# Shaping a minibinder for a bacterial tyrosine phosphatase

The target is a protein-tyrosine-phosphatase from Alphaproteobacteria, possibly a single domain of the full protein.

Target sequence: MTHFLDRPFAFSALAAPGLGPNGLMLCRCPGLRGGQPRTATPGSTTALEADLTLLASNGATDLVTLIGEDERGNLGVGALPRLAMDKGLSWREFPITDRTAPASGRQAEFDQLLDELLTDLAAGRRVAIHCQAGLGRTGLLAAGLLVRSGTGPDDAIALVRSARPGSIETSGQEDFIRKIEFRGLE

The starting minibinder, 68 residues long: LPRVIPKQLASDSWEFEALGVKAIIIKFNGSFYVYIQGEGEPADEFPTLKEAAKVATRLVREKIKALQ

Folding the sequences together gives this model.
Amino acid sequence: MTHFLDRPFAFSALAAPGLGPNGLMLCRCPGLRGGQPRTATPGSTTALEADLTLLASNGATDLVTLIGEDERGNLGVGALPRLAMDKGLSWREFPITDRTAPASGRQAEFDQLLDELLTDLAAGRRVAIHCQAGLGRTGLLAAGLLVRSGTGPDDAIALVRSARPGSIETSGQEDFIRKIEFRGLE
Amino acid sequence: LPRVIPKQLASDSWEFEALGVKAIIIKFNGSFYVYIQGEGEPADEFPTLKEAAKVATRLVREKIKALQ
Repeated sequence: MTHFLDRPFAFSALAAPGLGPNGLMLCRCPGLRGGQPRTATPGSTTALEADLTLLASNGATDLVTLIGEDERGNLGVGALPRLAMDKGLSWREFPITDRTAPASGRQAEFDQLLDELLTDLAAGRRVAIHCQAGLGRTGLLAAGLLVRSGTGPDDAIALVRSARPGSIETSGQEDFIRKIEFRGLE
Repeated sequence: LPRVIPKQLASDSWEFEALGVKAIIIKFNGSFYVYIQGEGEPADEFPTLKEAAKVATRLVREKIKALQ
């Protein structure tokens, strides 16, 4: 269990010129509540609704979920995709294994995700990103968006960590970020 | 402080809004947490919805004044 479940749900805003006029919101998995390992989650719908409401009320238009269906089930948040869409969020899934970066066989899919999100951000959408804790995998995607849109990798990592301390948890994630290519106009 | 009853958005969440500025109240672990528009961390923790609503009202009014 992690210390972050003893605190109420929160998000970290990240703004930068390459992230459009409204930028990103970085957060832990909506609907997680501490102190209840066996309680599995009869109340996870209530918690999901509250946390998703906070994001939507603060201007989120999109939610990117970096945890897969099995991991969501284990966390008790299986209703997350449906409830996000009920709140008017455009929902996307891109599962990444905890404490890792996308596998090399998924590089083209990851690049496509970056390009789609940058297009949406430029159009004025505000994108919320989460994994379990909202640190490692969430920070990786956030830094990836910055690099893809023109920020140098070390500056991108620093910006994400400044906005949300503890982001980007492993050297493998840092190495992955350093290999992301700037999209450019071409 | 005049109070407005916040609009309930879900079982554990409420909203107060004035002049386009919002506060959200979320119940968590038996306490009520107030969030002001644009800030992702709660401003404070309260034991009752009534107390949270008083503070939410004040923070919204303060935010409106700061935007003027």

The site on the target combines a helical face, including T46, A50, T53, L54, S57 and N58, with a mostly loop region made of D6 through F11 and R33. The binder meets it with four strands and their adjoining loops.

Each variant is compared with its parent, the best design so far. All structures and effects come from computation, and none was measured experimentally.

## 1. Binder positions 26 and 28

What happens with I26->Y + F28->L in strand 3?

Prediction: Predicted affinity decreases sharply. In the parent, I26 rests on target A50 and L54, while F28 covers target D6, R7, P8 and R33. The variant has no reliable bound model, so crowding by tyrosine and loss of the phenyl ring are only possible causes.

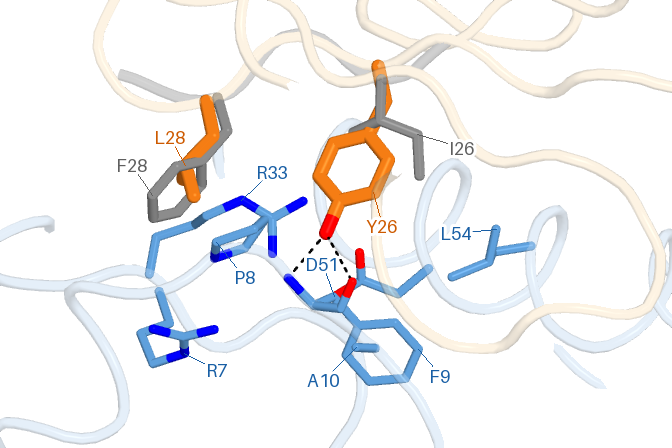
F28->L + I26->Y near target P8, R33 and L54, with old side chains gray, new ones orange and target residues blue. Each close-up shows one of several predicted models, with close polar atoms joined by dashes; the text follows the consensus of the predictions, so the two can differ.

## 2. Binder positions 12 and 26

How does D12->K + I26->A fare?

Prediction: It ranks far lower and cannot be placed with confidence. Lysine reverses a loop charge beside target T46, and alanine removes most of the side chain that met target A50 and L54. Either could be responsible.

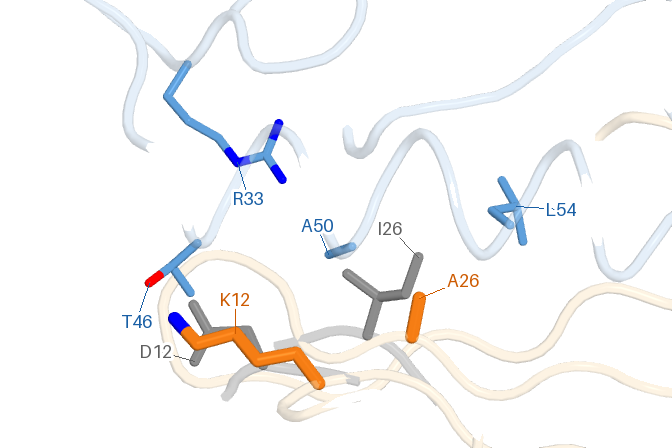
D12->K + I26->A with target T46, A50 and L54.

## 3. Binder positions 11 and 40

What do the loop replacements S11->T + G40->A do?

Prediction: They are expected to reduce affinity greatly, leaving the binding geometry uncertain. The parent's S11 touches target T46, and its G40 forms a backbone-to-backbone hydrogen bond with target F11. That bond may need a conformation easiest for glycine.

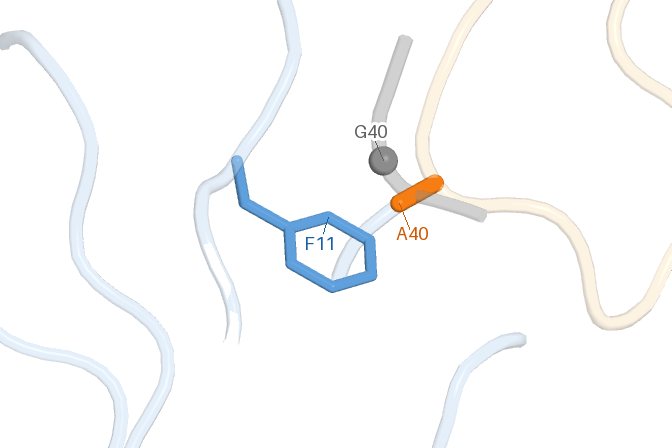
G40->A beside target F11.

## 4. Binder positions 9 and 28

Does L9->H + F28->W shift the ranking?

Prediction: It ranks about the same, and the parent stays. Histidine in strand 1 meets target T53 as leucine does. Tryptophan keeps the contacts of F28 and adds target L5, suggesting room for a larger ring.

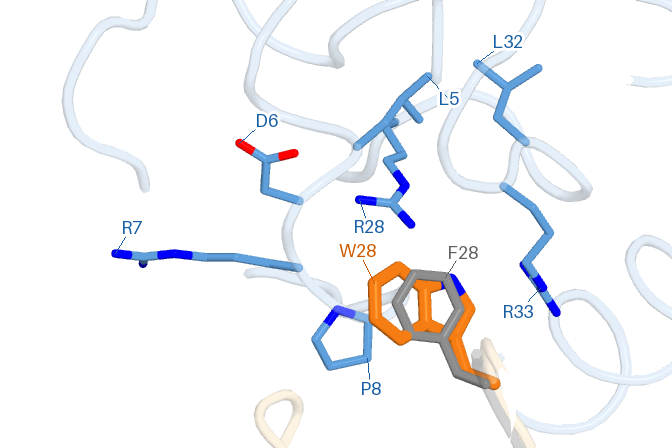
F28->W among target L5, D6, R7, P8 and R33.

## 5. Binder positions 10, 12, 33 and 41

What follows from A10->K + D12->H + Y33->I + E41->Y?

Prediction: The set is predicted to weaken binding severely, and no dependable complex emerges. In the parent, A10, D12 and Y33 touch target E49, T46 and P8, respectively. Binder E41 makes a salt bridge to target R7 that neutral tyrosine cannot reproduce, though its share of the loss is unknown.

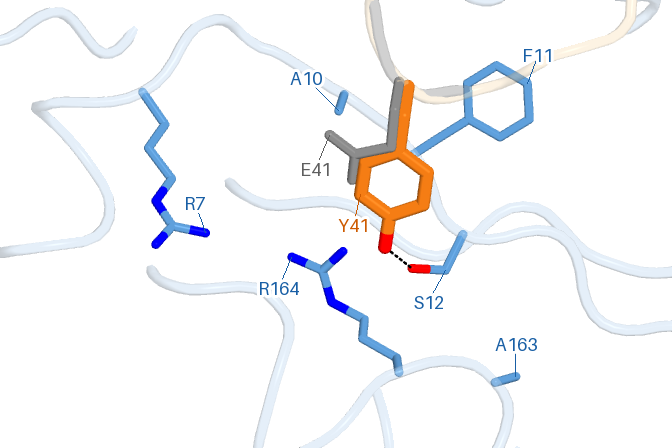
E41->Y near target R7, A10 and F11.

## 6. Binder positions 28 and 33

Where does F28->I + Y33->R rank?

Prediction: It ranks much lower, with no trustworthy placement. Both parent rings, on strands 3 and 4, lie against target P8. Aromatic faces pack well on proline, so removing both plausibly dismantles this patch.

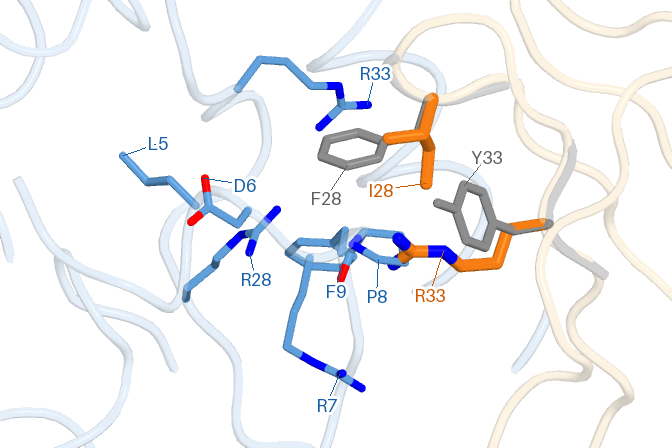
F28->I + Y33->R laid onto the parent's pose, with target R7, P8 and R33.

## 7. Binder positions 9 and 11

What is the effect of L9->K + S11->P?

Prediction: Predicted affinity increases, making this the new parent. K9 only grazes target T53 and K87, while P11 keeps the contact with target T46. Elsewhere, binder E15 and N29 gain hydrogen bonds to target S57 and the target G34 backbone, respectively, and F28 loses target D6. Proline may stiffen the loop and adjust the fit, but its effect is not isolated.

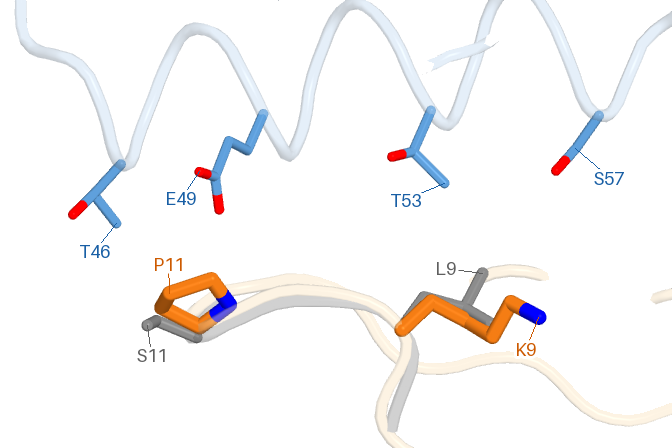
L9->K + S11->P along target T46, E49, T53 and S57.

## 8. Binder position 13

Does S13->A in strand 2 matter?

Prediction: It is expected to enhance affinity greatly and is carried forward. Serine touches target A50, whereas alanine reaches both A50 and T53. Shedding the hydroxyl probably avoids burying a polar group against the helix. Binder K9 now rests on target T53 and hydrogen-bonds through its backbone to target K87, and F28 regains target D6. Packing lapses between binder P11, I26 and N29 and target T46, L54 and G34, respectively.

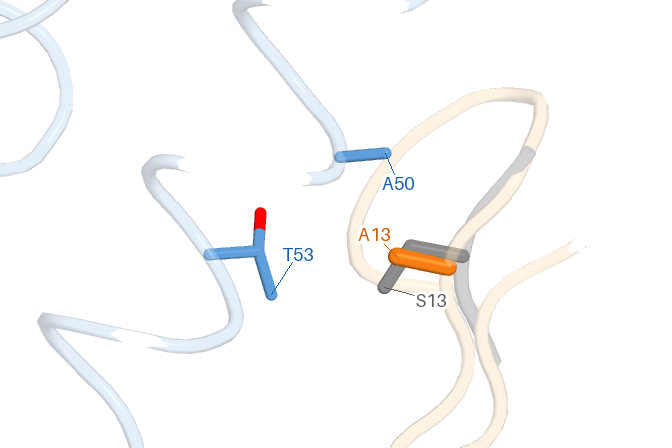
S13->A facing target A50 and T53.

## 9. Binder position 39

How does the loop replacement E39->N compare?

Prediction: It ranks lower. Either side chain merely brushes target F11 and N58, so the contacts do not explain the drop.

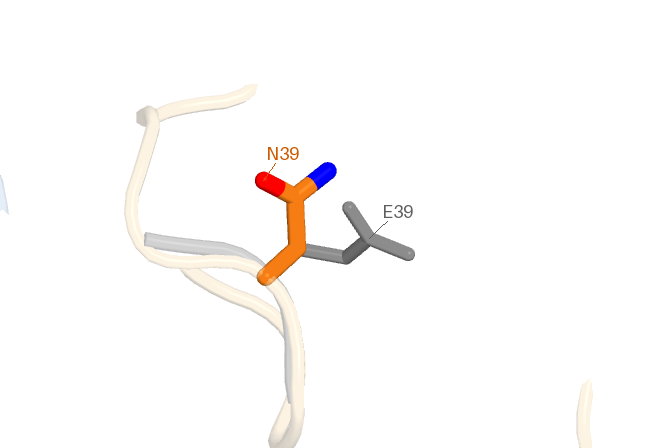
E39->N, with no target residue near enough to draw.

## 10. Binder positions 33 and 35

What comes of Y33->G + Y35->H in strand 4?

Prediction: Predicted affinity decreases steeply. Glycine gives up the contact with target P8. Histidine still meets target L54 but lacks tyrosine's hydrogen bond to the target F9 backbone, perhaps because it is shorter. Both losses may contribute.

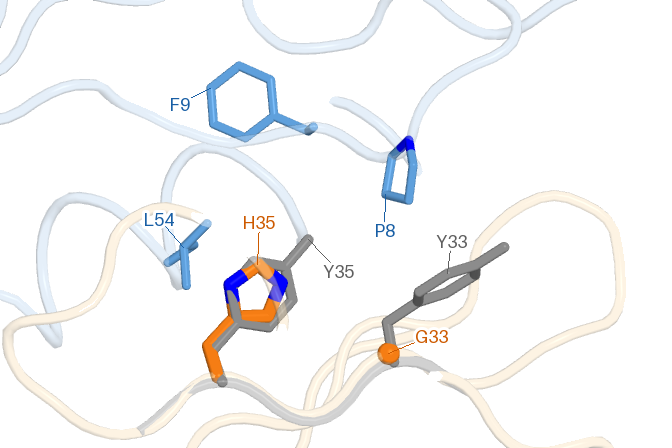
Y35->H + Y33->G with target P8, F9 and L54.

## 11. Binder positions 12 and 29

What about D12->E + N29->R, both in loops?

Prediction: The pair is predicted to weaken binding. E12 retains the contact with target T46. Where N29 makes little contact, arginine hydrogen-bonds to the backbone of target L5 and R33 and forms a salt bridge with target D6. However, binder P42 loses target P8. Added polar bonds do not necessarily repay the cost of ordering and desolvating a long side chain.

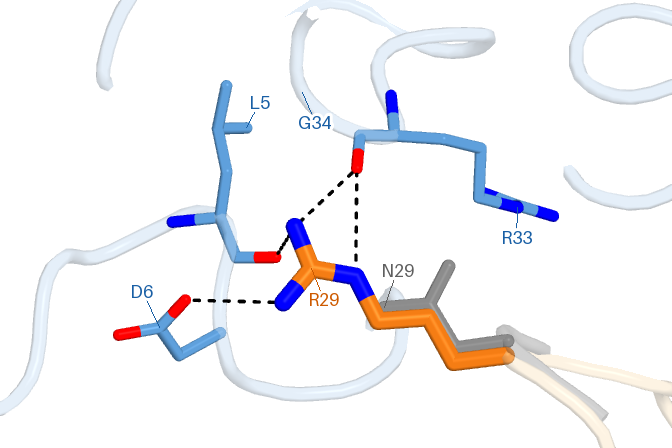
N29->R near target L5, D6, R33 and G34.

## 12. Binder positions 24, 26, 29 and 39

How does I24->V + I26->L + N29->K + E39->N perform?

Prediction: It ranks higher, and all four replacements enter the parent. L26 spans target A50 and L54, where I26 reaches only A50, and K29 gains a salt bridge with target D6. V24 keeps target L54 but cedes target S57 to binder K22, while binder P42 loses target P8. N39 remains peripheral and ranks lower alone, so the gain probably comes from among the other three.

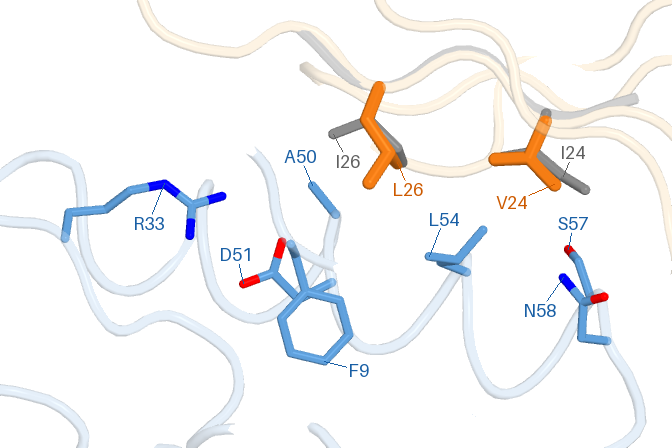
I26->L + I24->V against target A50, L54 and S57.

## 13. Binder positions 26 and 35

What does L26->I + Y35->Q bring?

Prediction: It is expected to reduce affinity substantially. Isoleucine preserves the contacts with target A50 and L54. Glutamine hydrogen-bonds to target N58 but abandons target F9 and L54, and binder G40 loses its bond to target F11. This points toward position 35 without isolating it.

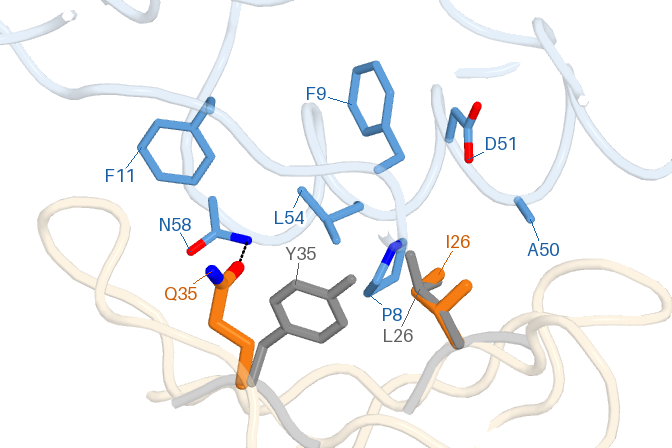
L26->I + Y35->Q with target F9, F11, A50, L54 and N58.

## 14. Binder positions 13, 22, 37 and 40

Where does A13->T + K22->N + Q37->L + G40->I land?

Prediction: It ranks far lower, without a credible bound arrangement. Branched side chains might crowd binder position 13 against target A50 and T53, or distort position 40 beside target F11. The parent's K22 contact with target S57 and faint Q37 contact with target N58 are also at stake.

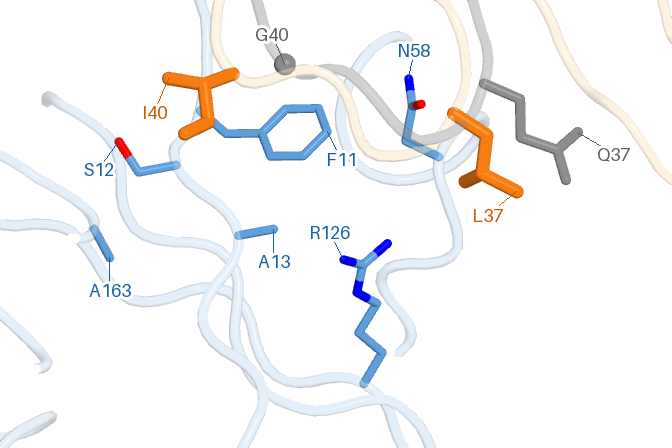
G40->I + Q37->L near target F11, S12 and N58.

## 15. Binder positions 9, 13, 36 and 40

What results from K9->H + A13->Q + I36->T + G40->Y?

Prediction: Predicted affinity decreases greatly, and the new contacts cannot be read reliably. In the parent, K9 meets target T53 and K87, and I36 skims target N58. Since variant 4 tolerates H9, bulk at the small binder residues A13 and G40 seems a likelier cause.

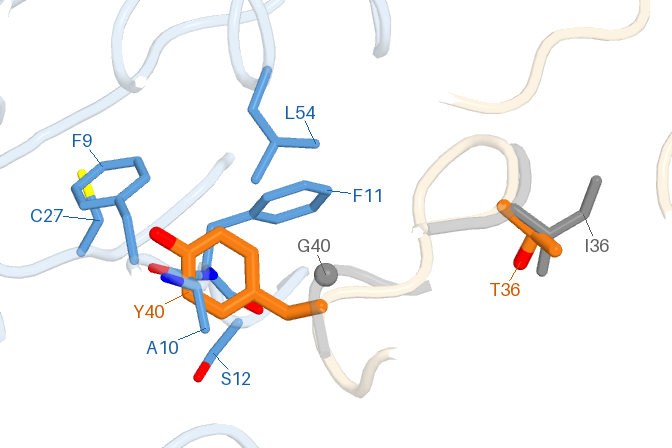
G40->Y + I36->T laid onto the parent's pose, with target F9, A10, F11 and L54.

## 16. Binder position 39

Does N39->Q make a difference?

Prediction: Predicted affinity is essentially unchanged, and the parent keeps N39. Both amides sit at the fringe of target F11 and N58, where an extra methylene apparently adds little.

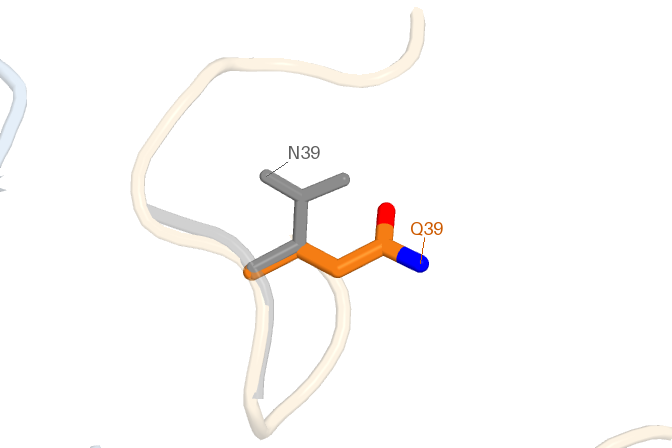
N39->Q, with no target residue within drawing range.

## 17. Binder position 26

How does the design respond to L26->S?

Prediction: Serine is predicted to weaken binding markedly. Leucine covers target A50 and L54, whereas serine scarcely reaches A50. This single replacement suggests that the patch needs a sizeable nonpolar partner.

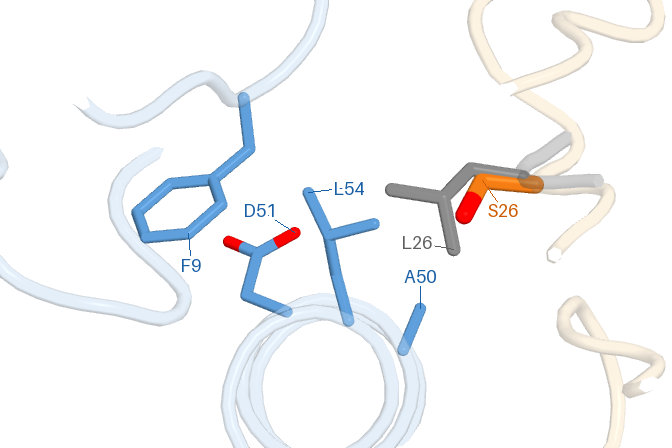
L26->S opposite target F9, A50, D51 and L54.

## What the predictions favor

The best design is variant 12, which ranks far higher than the start and has a confidently modelled interface. It carries L9->K + S11->P + S13->A + I24->V + I26->L + N29->K + E39->N.

Its sequence: LPRVIPKQKAPDAWEFEALGVKAVILKFKGSFYVYIQGNGEPADEFPTLKEAAKVATRLVREKIKALQ

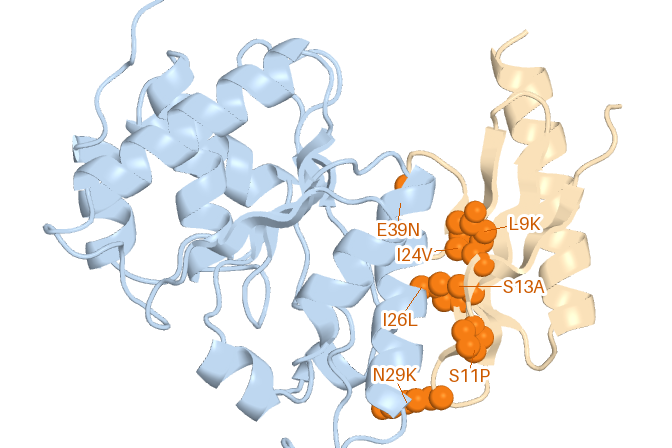
The final complex, with the target pale blue, the binder pale orange and side chains that differ from the start as orange spheres.

Against the target helix at A50, T53 and L54, the predictions favor closely fitted nonpolar side chains: small alanine at binder position 13 and leucine or isoleucine at 26. Single replacements argue against serine at both.

Against the target loops, they favor aromatic rings at binder positions 28 and 33 around target P8, tyrosine at 35 to reach the target F9 backbone, and glycine at 40 beside target F11. Binder K9, P11 and K29, the last paired with target D6, accompany gains. These preferences are less certain because they rest on combined replacements.

The models disfavor stripping those rings, enlarging binder A13 or G40, and shrinking position 26 to a small residue. Even the retained N39 ranks below glutamate when compared alone. Overall, they favor snug packing and preserved backbone hydrogen bonds over simply adding polar contacts.